# Mutating a minibinder against phage protein U

Target, phage protein U from Hyphomicrobiales: MSTLISVGAAPLRLIGLNPQRLSHQSETRLPGRATFTGMDYQATGRGERLARIEVLTLPHVFGGLDALGWLEAHHLNQDPVTYFRLEANYLGRLLGQVVIRELYVDEERLHPFTGRGRMLTAELGLVFV

Starting binder: SKKAIRREIKYVRADIKQLKAERKMVRRAIKIAKKDPSKAEQLKILRRMLRAIRAELRVFRAELKELLAAQ

Here is the predicted structure of the unmutated complex.
């Protein structure tokens, strides 16, 4: 799997914040089912388009703290940013503009005796805008 | 310890190898995107990625040099 993704200024790569899981979902408010079937609905708004990215790093081995800092800044400011993926055929795909609605960060120590090593995982909830 | 240093050297060499592979992928993508004026935004993103990869390579190469000297 290609791991070259960016969310705004944050690169998500194998060396650094490494994507573990990517999911995309779209929510269509009942409009496609309701037109002309005896229910007088019009789609008055789009359903949310969502993406979720799980990333992992061992900062002492792979770095990635700069990228995490950018994710935190984008989340804090609620800035629309570009979600981009480089595909295996070397063609880039601009997936759209997103806001980082949710950012969860967990840290775990790997070597309690030496004090060395942290495992950082982060989960980004993205909303397309 | 000498064992710990040798282990760290192994990890840093693997990281450098992977960064070189990522650099190659991004360079190829830049070459393709340059041919198409409609991909200017992608090209900007790709160039930013390339700068980041190059910066990380410098850091890891410096770390490798220090580890080899301490061996």
């Amino acid at each position: 799997m290609s791991t070259l993704i960016s969310v705004g200024a944050a690169p998500l790569r194998l060396i650094g914040l490494n994507p573990q899981r990517l999911s995309h979902q779209s929510e269509t408010r009942l409009p496609g089912r309701a037109t002309f079937t005896g229910m007088d609905y019009q789609a008055t708004g789009r359903g949310e388009r969502l993406a979720r990215i799980e990333v992992l790093t061992l900062p002492h081995v792979f770095g990635g703290l700069d990228a995490l800092g950018w994710l935190e800044a984008h989340h804090l400011n609620q800035d629309p940013v570009t979600y981009f993926r480089l595909e295996a055929n070397y063609l880039g795909r601009l997936l759209g503009q997103v806001v980082i609605r949710e950012l969860y960060v967990d840290e775990e120590r790997l070597h309690p005796f030496t004090g060395r090593g942290r495992m950082l995982t982060a989960e980004l909830g993205l909303v397309f805008v | 310890s000498k064992k710990a240093i040798r282990r760290e050297i192994k990890y840093v060499r693997a990281d450098i190898k992977q960064l070189k592979a990522e650099r190659k992928m991004v360079r190829r993508a830049i070459k393709i995107a340059k041919k198409d004026p409609s991909k200017a935004e992608q090209l900007k993103i790709l160039r930013r990625m390339l700068r980041a990869i190059r910066a990380e390579l410098r850091v890891f190469r410096a770390e490798l040099k220090e580890l080899l000297a301490a061996q």

Every structure and binding outcome here is a computational prediction, not a measurement.

## Step 1: Arg28Lys

Problem: Is the starting binder, our first template, improved by Arg28Lys?

Solution: It appears not; predicted binding hardly changes. On binder helix 1, either long, positive side chain rests against target Tyr90. The template keeps arginine.

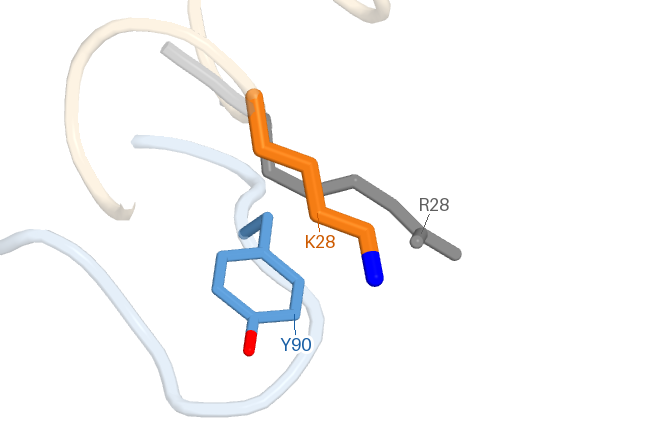
Arg28Lys beside target Tyr90, with the old side chain gray, the new one orange and the target blue. Here and below, any dashes link polar atoms that lie close in one sampled model; the description keeps to bonds found in a majority of the models.

## Step 2: Leu46Gln

Problem: Tighter or looser predicted binding after Leu46Gln?

Solution: Looser, so the template stands. Leu46, on binder helix 2, meets target Phe84 and Leu86, a hydrophobic patch that probably suits a polar amide poorly. The variant cannot be placed reliably.

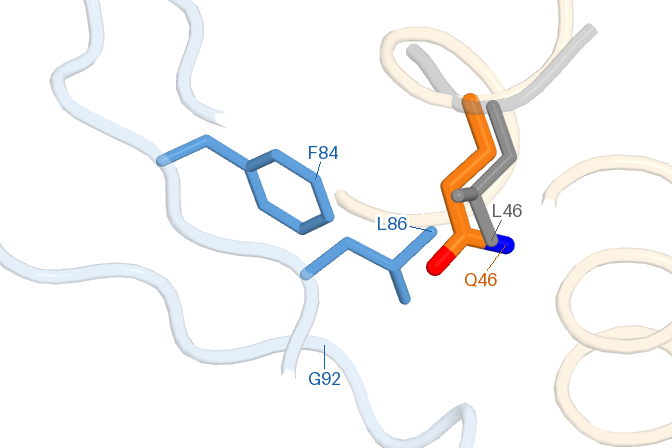
Leu46Gln near target Phe84 and Leu86.

## Step 3: Glu56Asp

Problem: If the binder carried Glu56Asp, would its modelled binding strengthen?

Solution: Yes, and this becomes the template. Both acids form a salt bridge from helix 2 to target Arg13; the shorter aspartate may sacrifice less flexibility in doing so.

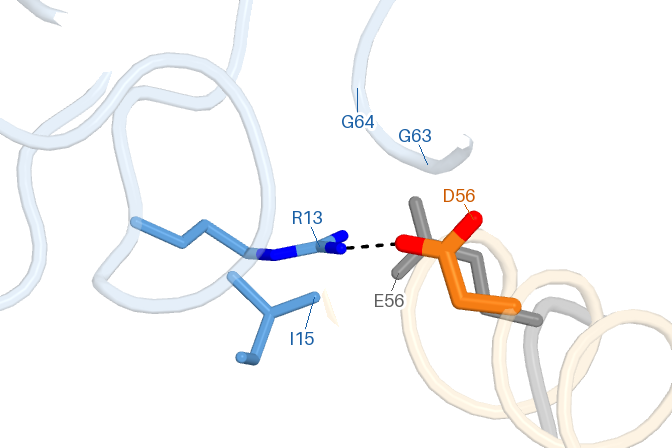
Glu56Asp near target Arg13 and Ile15.

## Step 4: Glu22Trp + Ile45Met

Problem: Is the binder improved by Glu22Trp + Ile45Met?

Solution: It appears not; predicted binding worsens sharply, and the template stays. Glu22, on binder helix 1, touches target Leu4, pairs with Arg13 and hydrogen-bonds to Leu14's backbone. Ile45, on binder helix 2, meets target Thr82 and Phe84. The variant's placement is uncertain, and this step cannot separate the mutations.

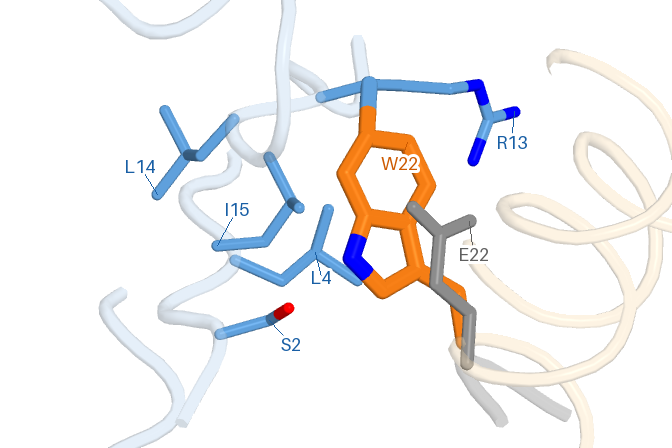
Glu22Trp near target Leu4, Arg13 and Leu14.

## Step 5: Ala52Ser

Problem: Tighter or looser modelled binding after Ala52Ser?

Solution: Tighter, so serine joins the template. On helix 2, alanine only grazes target Arg13, whereas serine's hydroxyl hydrogen-bonds to it. That plausibly outweighs binder Met49 losing touch with target Ile5 and Ser6.

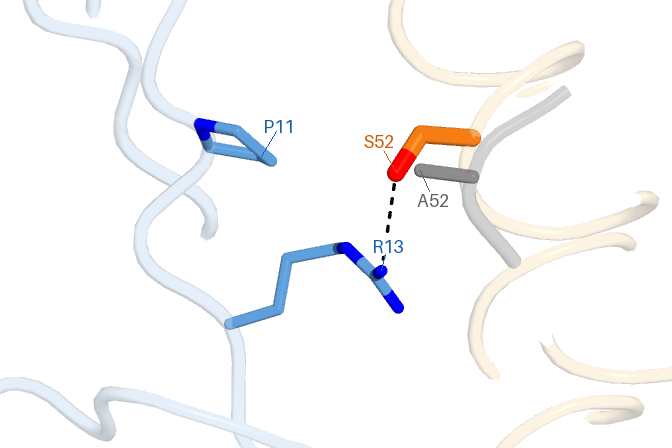
Ala52Ser near target Pro11 and Arg13.

## Step 6: Ile32Tyr + Gln42Thr

Problem: With Ile32Tyr + Gln42Thr, would predicted binding get stronger?

Solution: No, it stays about the same, and the template is retained. Either residue at binder position 32, on helix 1, meets target Tyr90. On helix 2, threonine keeps glutamine's contact with target Phe84 but loses Leu94 and Gly92, including a backbone hydrogen bond. Those contacts may be dispensable, or tyrosine may compensate.

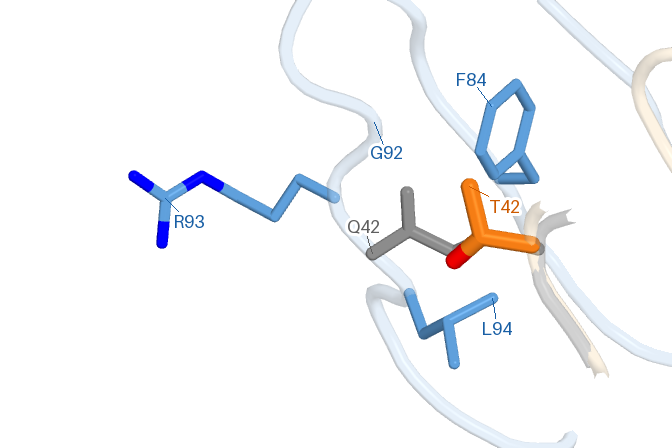
Gln42Thr near target Phe84, Gly92 and Leu94.

## Step 7: Glu22Trp

Problem: Is the binder improved by Glu22Trp alone?

Solution: It appears not; predicted binding is far worse, and the template stands. Tryptophan cannot reproduce glutamate's salt bridge to target Arg13 and may be too bulky beside the Leu14 and Ile15 backbone, where glutamate hydrogen-bonds. No dependable bound structure emerges.

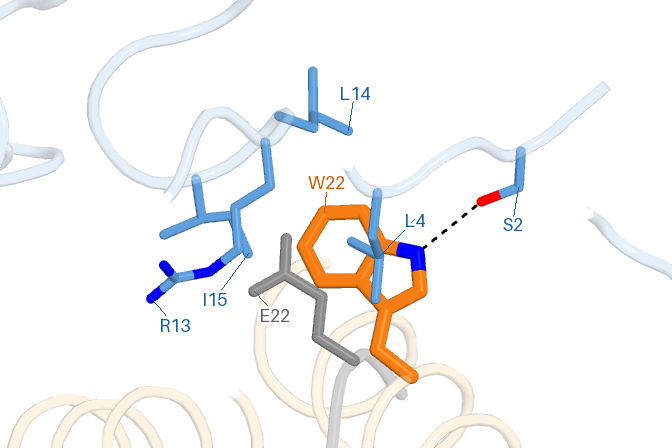
Glu22Trp near target Arg13, Leu14 and Ile15.

## Step 8: Glu22Asn

Problem: Tighter or looser computed binding after Glu22Asn?

Solution: Much looser, so the template keeps glutamate. Asparagine still touches target Leu4 but loses Arg13 and the backbone hydrogen bonds, while contacts elsewhere rearrange. It seems to surrender glutamate's polar interactions while offering little hydrophobic surface in return.

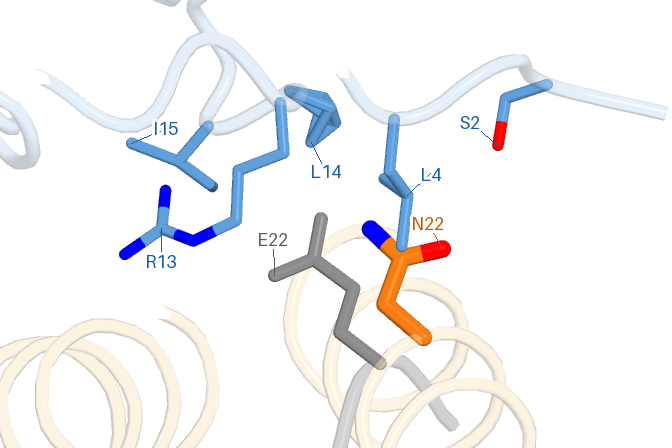
Glu22Asn near target Leu4 and Arg13.

## Step 9: Phe60Ile + Glu63Tyr

Problem: If the binder carried Phe60Ile + Glu63Tyr, would predicted binding strengthen?

Solution: No, it would weaken; the template stays. On binder helix 2, Phe60 lies against target Phe62 and Gly63, and binder Glu63 against target Arg116. Their replacements merely brush target Val61 and His60, respectively. Poorer packing at either position could be responsible.

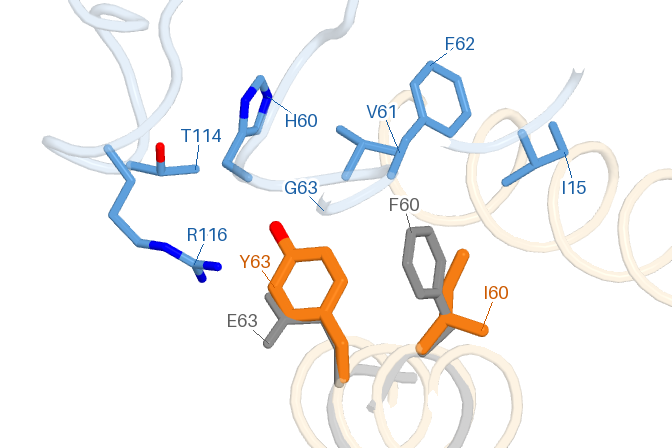
Phe60Ile + Glu63Tyr near target His60, Val61, Phe62 and Arg116.

## Step 10: Glu8Thr + Leu46Arg

Problem: Is the binder improved by Glu8Thr + Leu46Arg?

Solution: It appears not; modelled binding deteriorates greatly, and neither mutation is kept. Glu8, on binder helix 1, hydrogen-bonds to target His111 and touches Thr114. Arginine would bring a charge to target Phe84 and Leu86, where leucine sat. That is a plausible penalty, but it is not isolated, and the new contacts are uncertain.

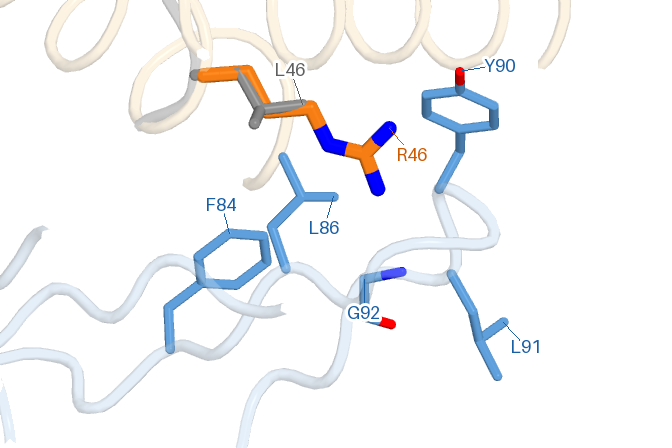
Leu46Arg near target Phe84 and Leu86.

## Step 11: Ala29Arg + Phe60Leu

Problem: Tighter or looser predicted binding after Ala29Arg + Phe60Leu?

Solution: Far looser, leaving the template unchanged. Ala29, on binder helix 1, nestles against target Leu86 and Tyr90, where arginine may not fit. Leucine removes the ring facing target Phe62 and Gly63. Either could matter, and the variant finds no convincing position.

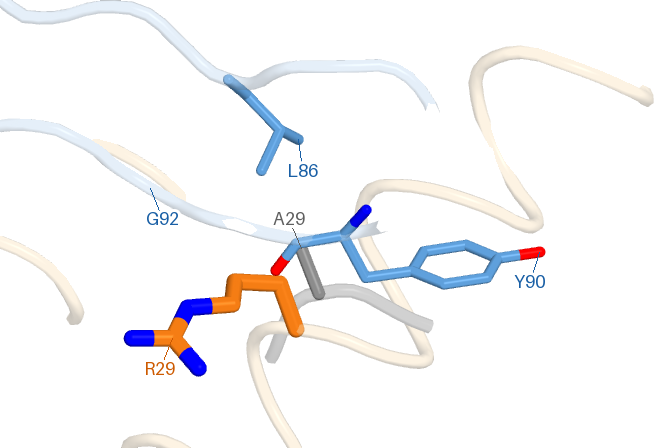
Ala29Arg near target Leu86 and Tyr90.

## Step 12: Glu22Leu

Problem: Would Glu22Leu make computed binding stronger?

Solution: No, weaker, so the template stands. Leucine leans on target Arg13 but loses the salt bridge, the backbone hydrogen bonds and the Leu4 contact. Other contacts shift both ways, apparently without repaying those losses.

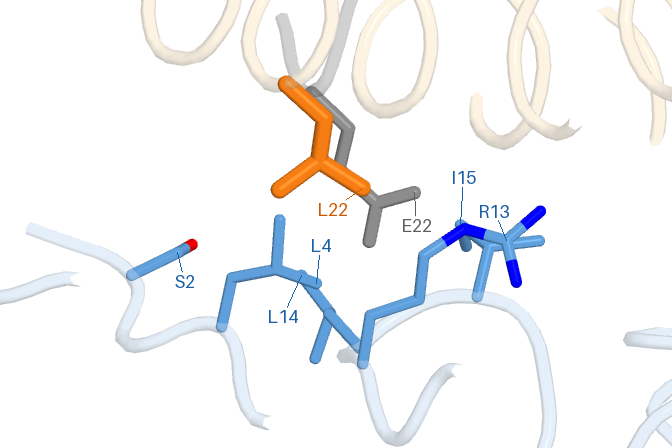
Glu22Leu near target Leu4 and Arg13.

## Step 13: Ile45Tyr + Asp56Thr

Problem: Is the binder improved by Ile45Tyr + Asp56Thr?

Solution: It appears not; predicted binding falls steeply, and both are discarded. Tyrosine may crowd target Thr82 and Phe84, where isoleucine fits, while neutral threonine cannot replace aspartate's salt bridge to target Arg13. Without a trustworthy complex, both explanations remain tentative.

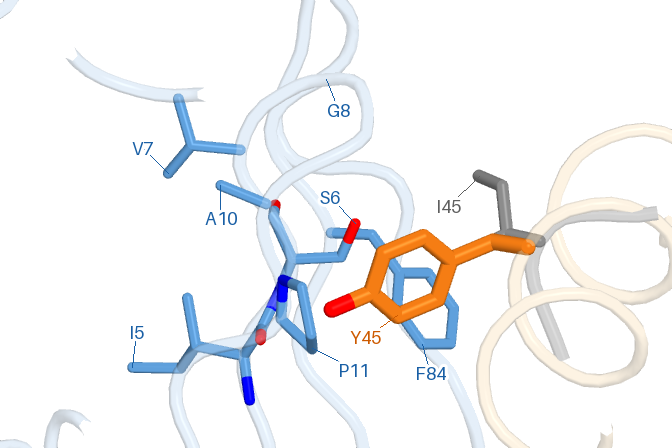
Ile45Tyr, laid onto the template's pose, near target Ser6, Gly8 and Phe84.

## Step 14: Ser1Trp + Gln42Asn

Problem: Tighter or looser modelled binding after Ser1Trp + Gln42Asn?

Solution: Looser; the template stays. Binder position 1, in a loop, makes no lasting target contact either way. Asparagine preserves glutamine's contacts with target Phe84 and Leu94 and its hydrogen bond to Gly92, losing only the packing against Gly92. So small a change does not clearly explain the result.

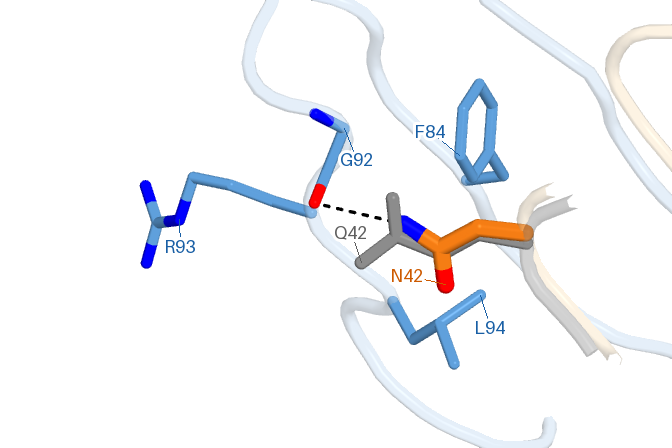
Gln42Asn near target Phe84, Gly92 and Leu94.

## Step 15: Glu22Ile + Arg28Lys

Problem: If the binder carried Glu22Ile + Arg28Lys, would predicted binding strengthen?

Solution: Yes, and both enter the template. Isoleucine keeps the contact with target Leu4 but forfeits glutamate's polar bonds; lysine, like arginine, meets target Tyr90. Binder Asp15 gains target Phe62, and binder Met49 regains target Ile5 and Ser6, while other contacts lapse, including the hydrogen bond to target Gly92.

Arg28Lys changed little in step 1, hinting that isoleucine's branched, hydrophobic shape fits where leucine's did not. However, isoleucine is not tested alone.

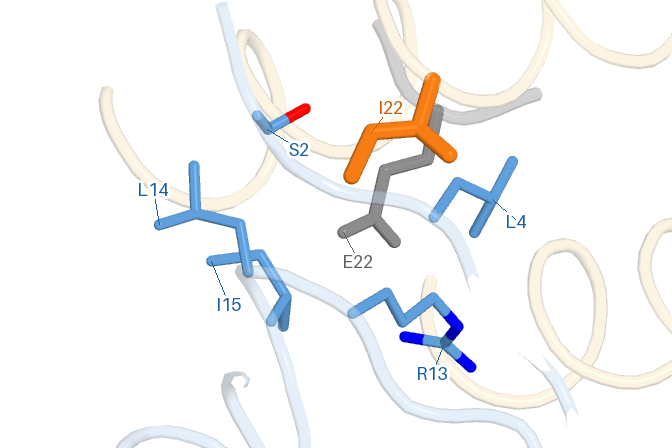
Glu22Ile near target Leu4 and Arg13.

## Step 16: Gln18Gly + Leu46Met

Problem: Is the binder improved by Gln18Gly + Leu46Met?

Solution: It appears so; predicted binding improves, and the template takes both. On helix 1, glutamine lies against target Leu14 and Ile15, whereas glycine scarcely reaches Ile15. Methionine, like leucine, offers target Phe84 a hydrophobic partner. These contacts do not explain the gain, and neither mutation earns sole credit.

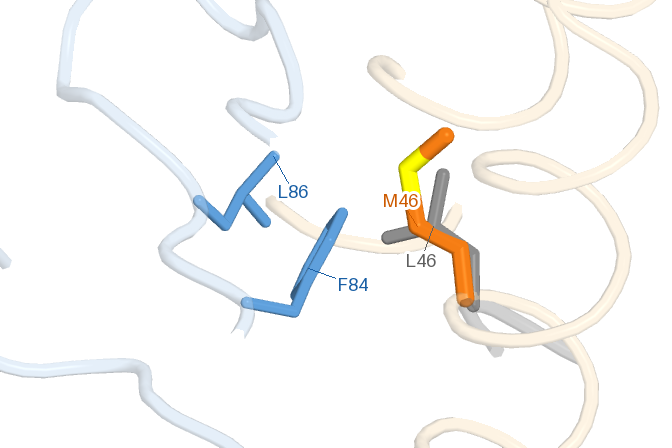
Leu46Met near target Phe84 and Leu86.

## What this target wants

The best design carries Gln18Gly + Glu22Ile + Arg28Lys + Leu46Met + Ala52Ser + Glu56Asp. It has a confidently modelled interface and is predicted to bind far better than the starting binder.

Final binder: SKKAIRREIKYVRADIKGLKAIRKMVRKAIKIAKKDPSKAEQLKIMRRMLRSIRADLRVFRAELKELLAAQ

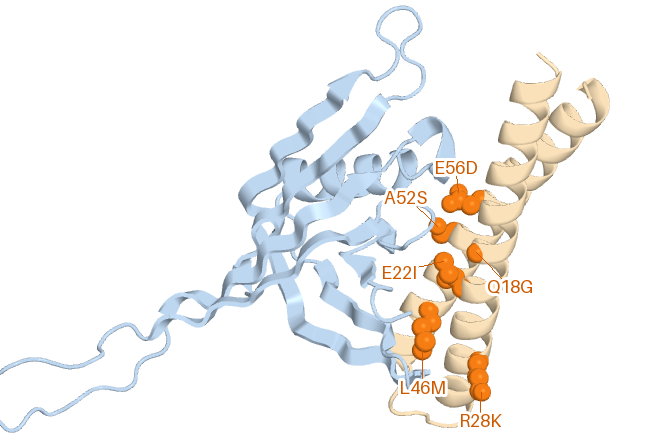
The final complex, with the target pale blue, the binder pale orange and mutated side chains as orange spheres.

The predictions favor hydrophobic cover for target Phe84, Leu86 and Tyr90, supplied by binder Met25, Ala29, Ile32, Ile45, Met46 and Met49. Binder position 28 accepts lysine or arginine. Near target Arg13, they favor short polar partners: binder Ser52 for a hydrogen bond and Asp56 for a salt bridge. Binder Asp15, Leu19 and the aromatic Phe60 cover the patch around target Ile15 and Phe62.

Binder position 22 is selective: the predictions favor isoleucine, tested alongside Lys28, or else glutamate, over tryptophan, asparagine or leucine. At binder position 46, they favor leucine or methionine over glutamine. More tentatively, since the evidence comes from paired mutations, they favor a binder that avoids arginine at 29 or 46 and tyrosine at 45, and keeps the acid at 56 and the ring at 60.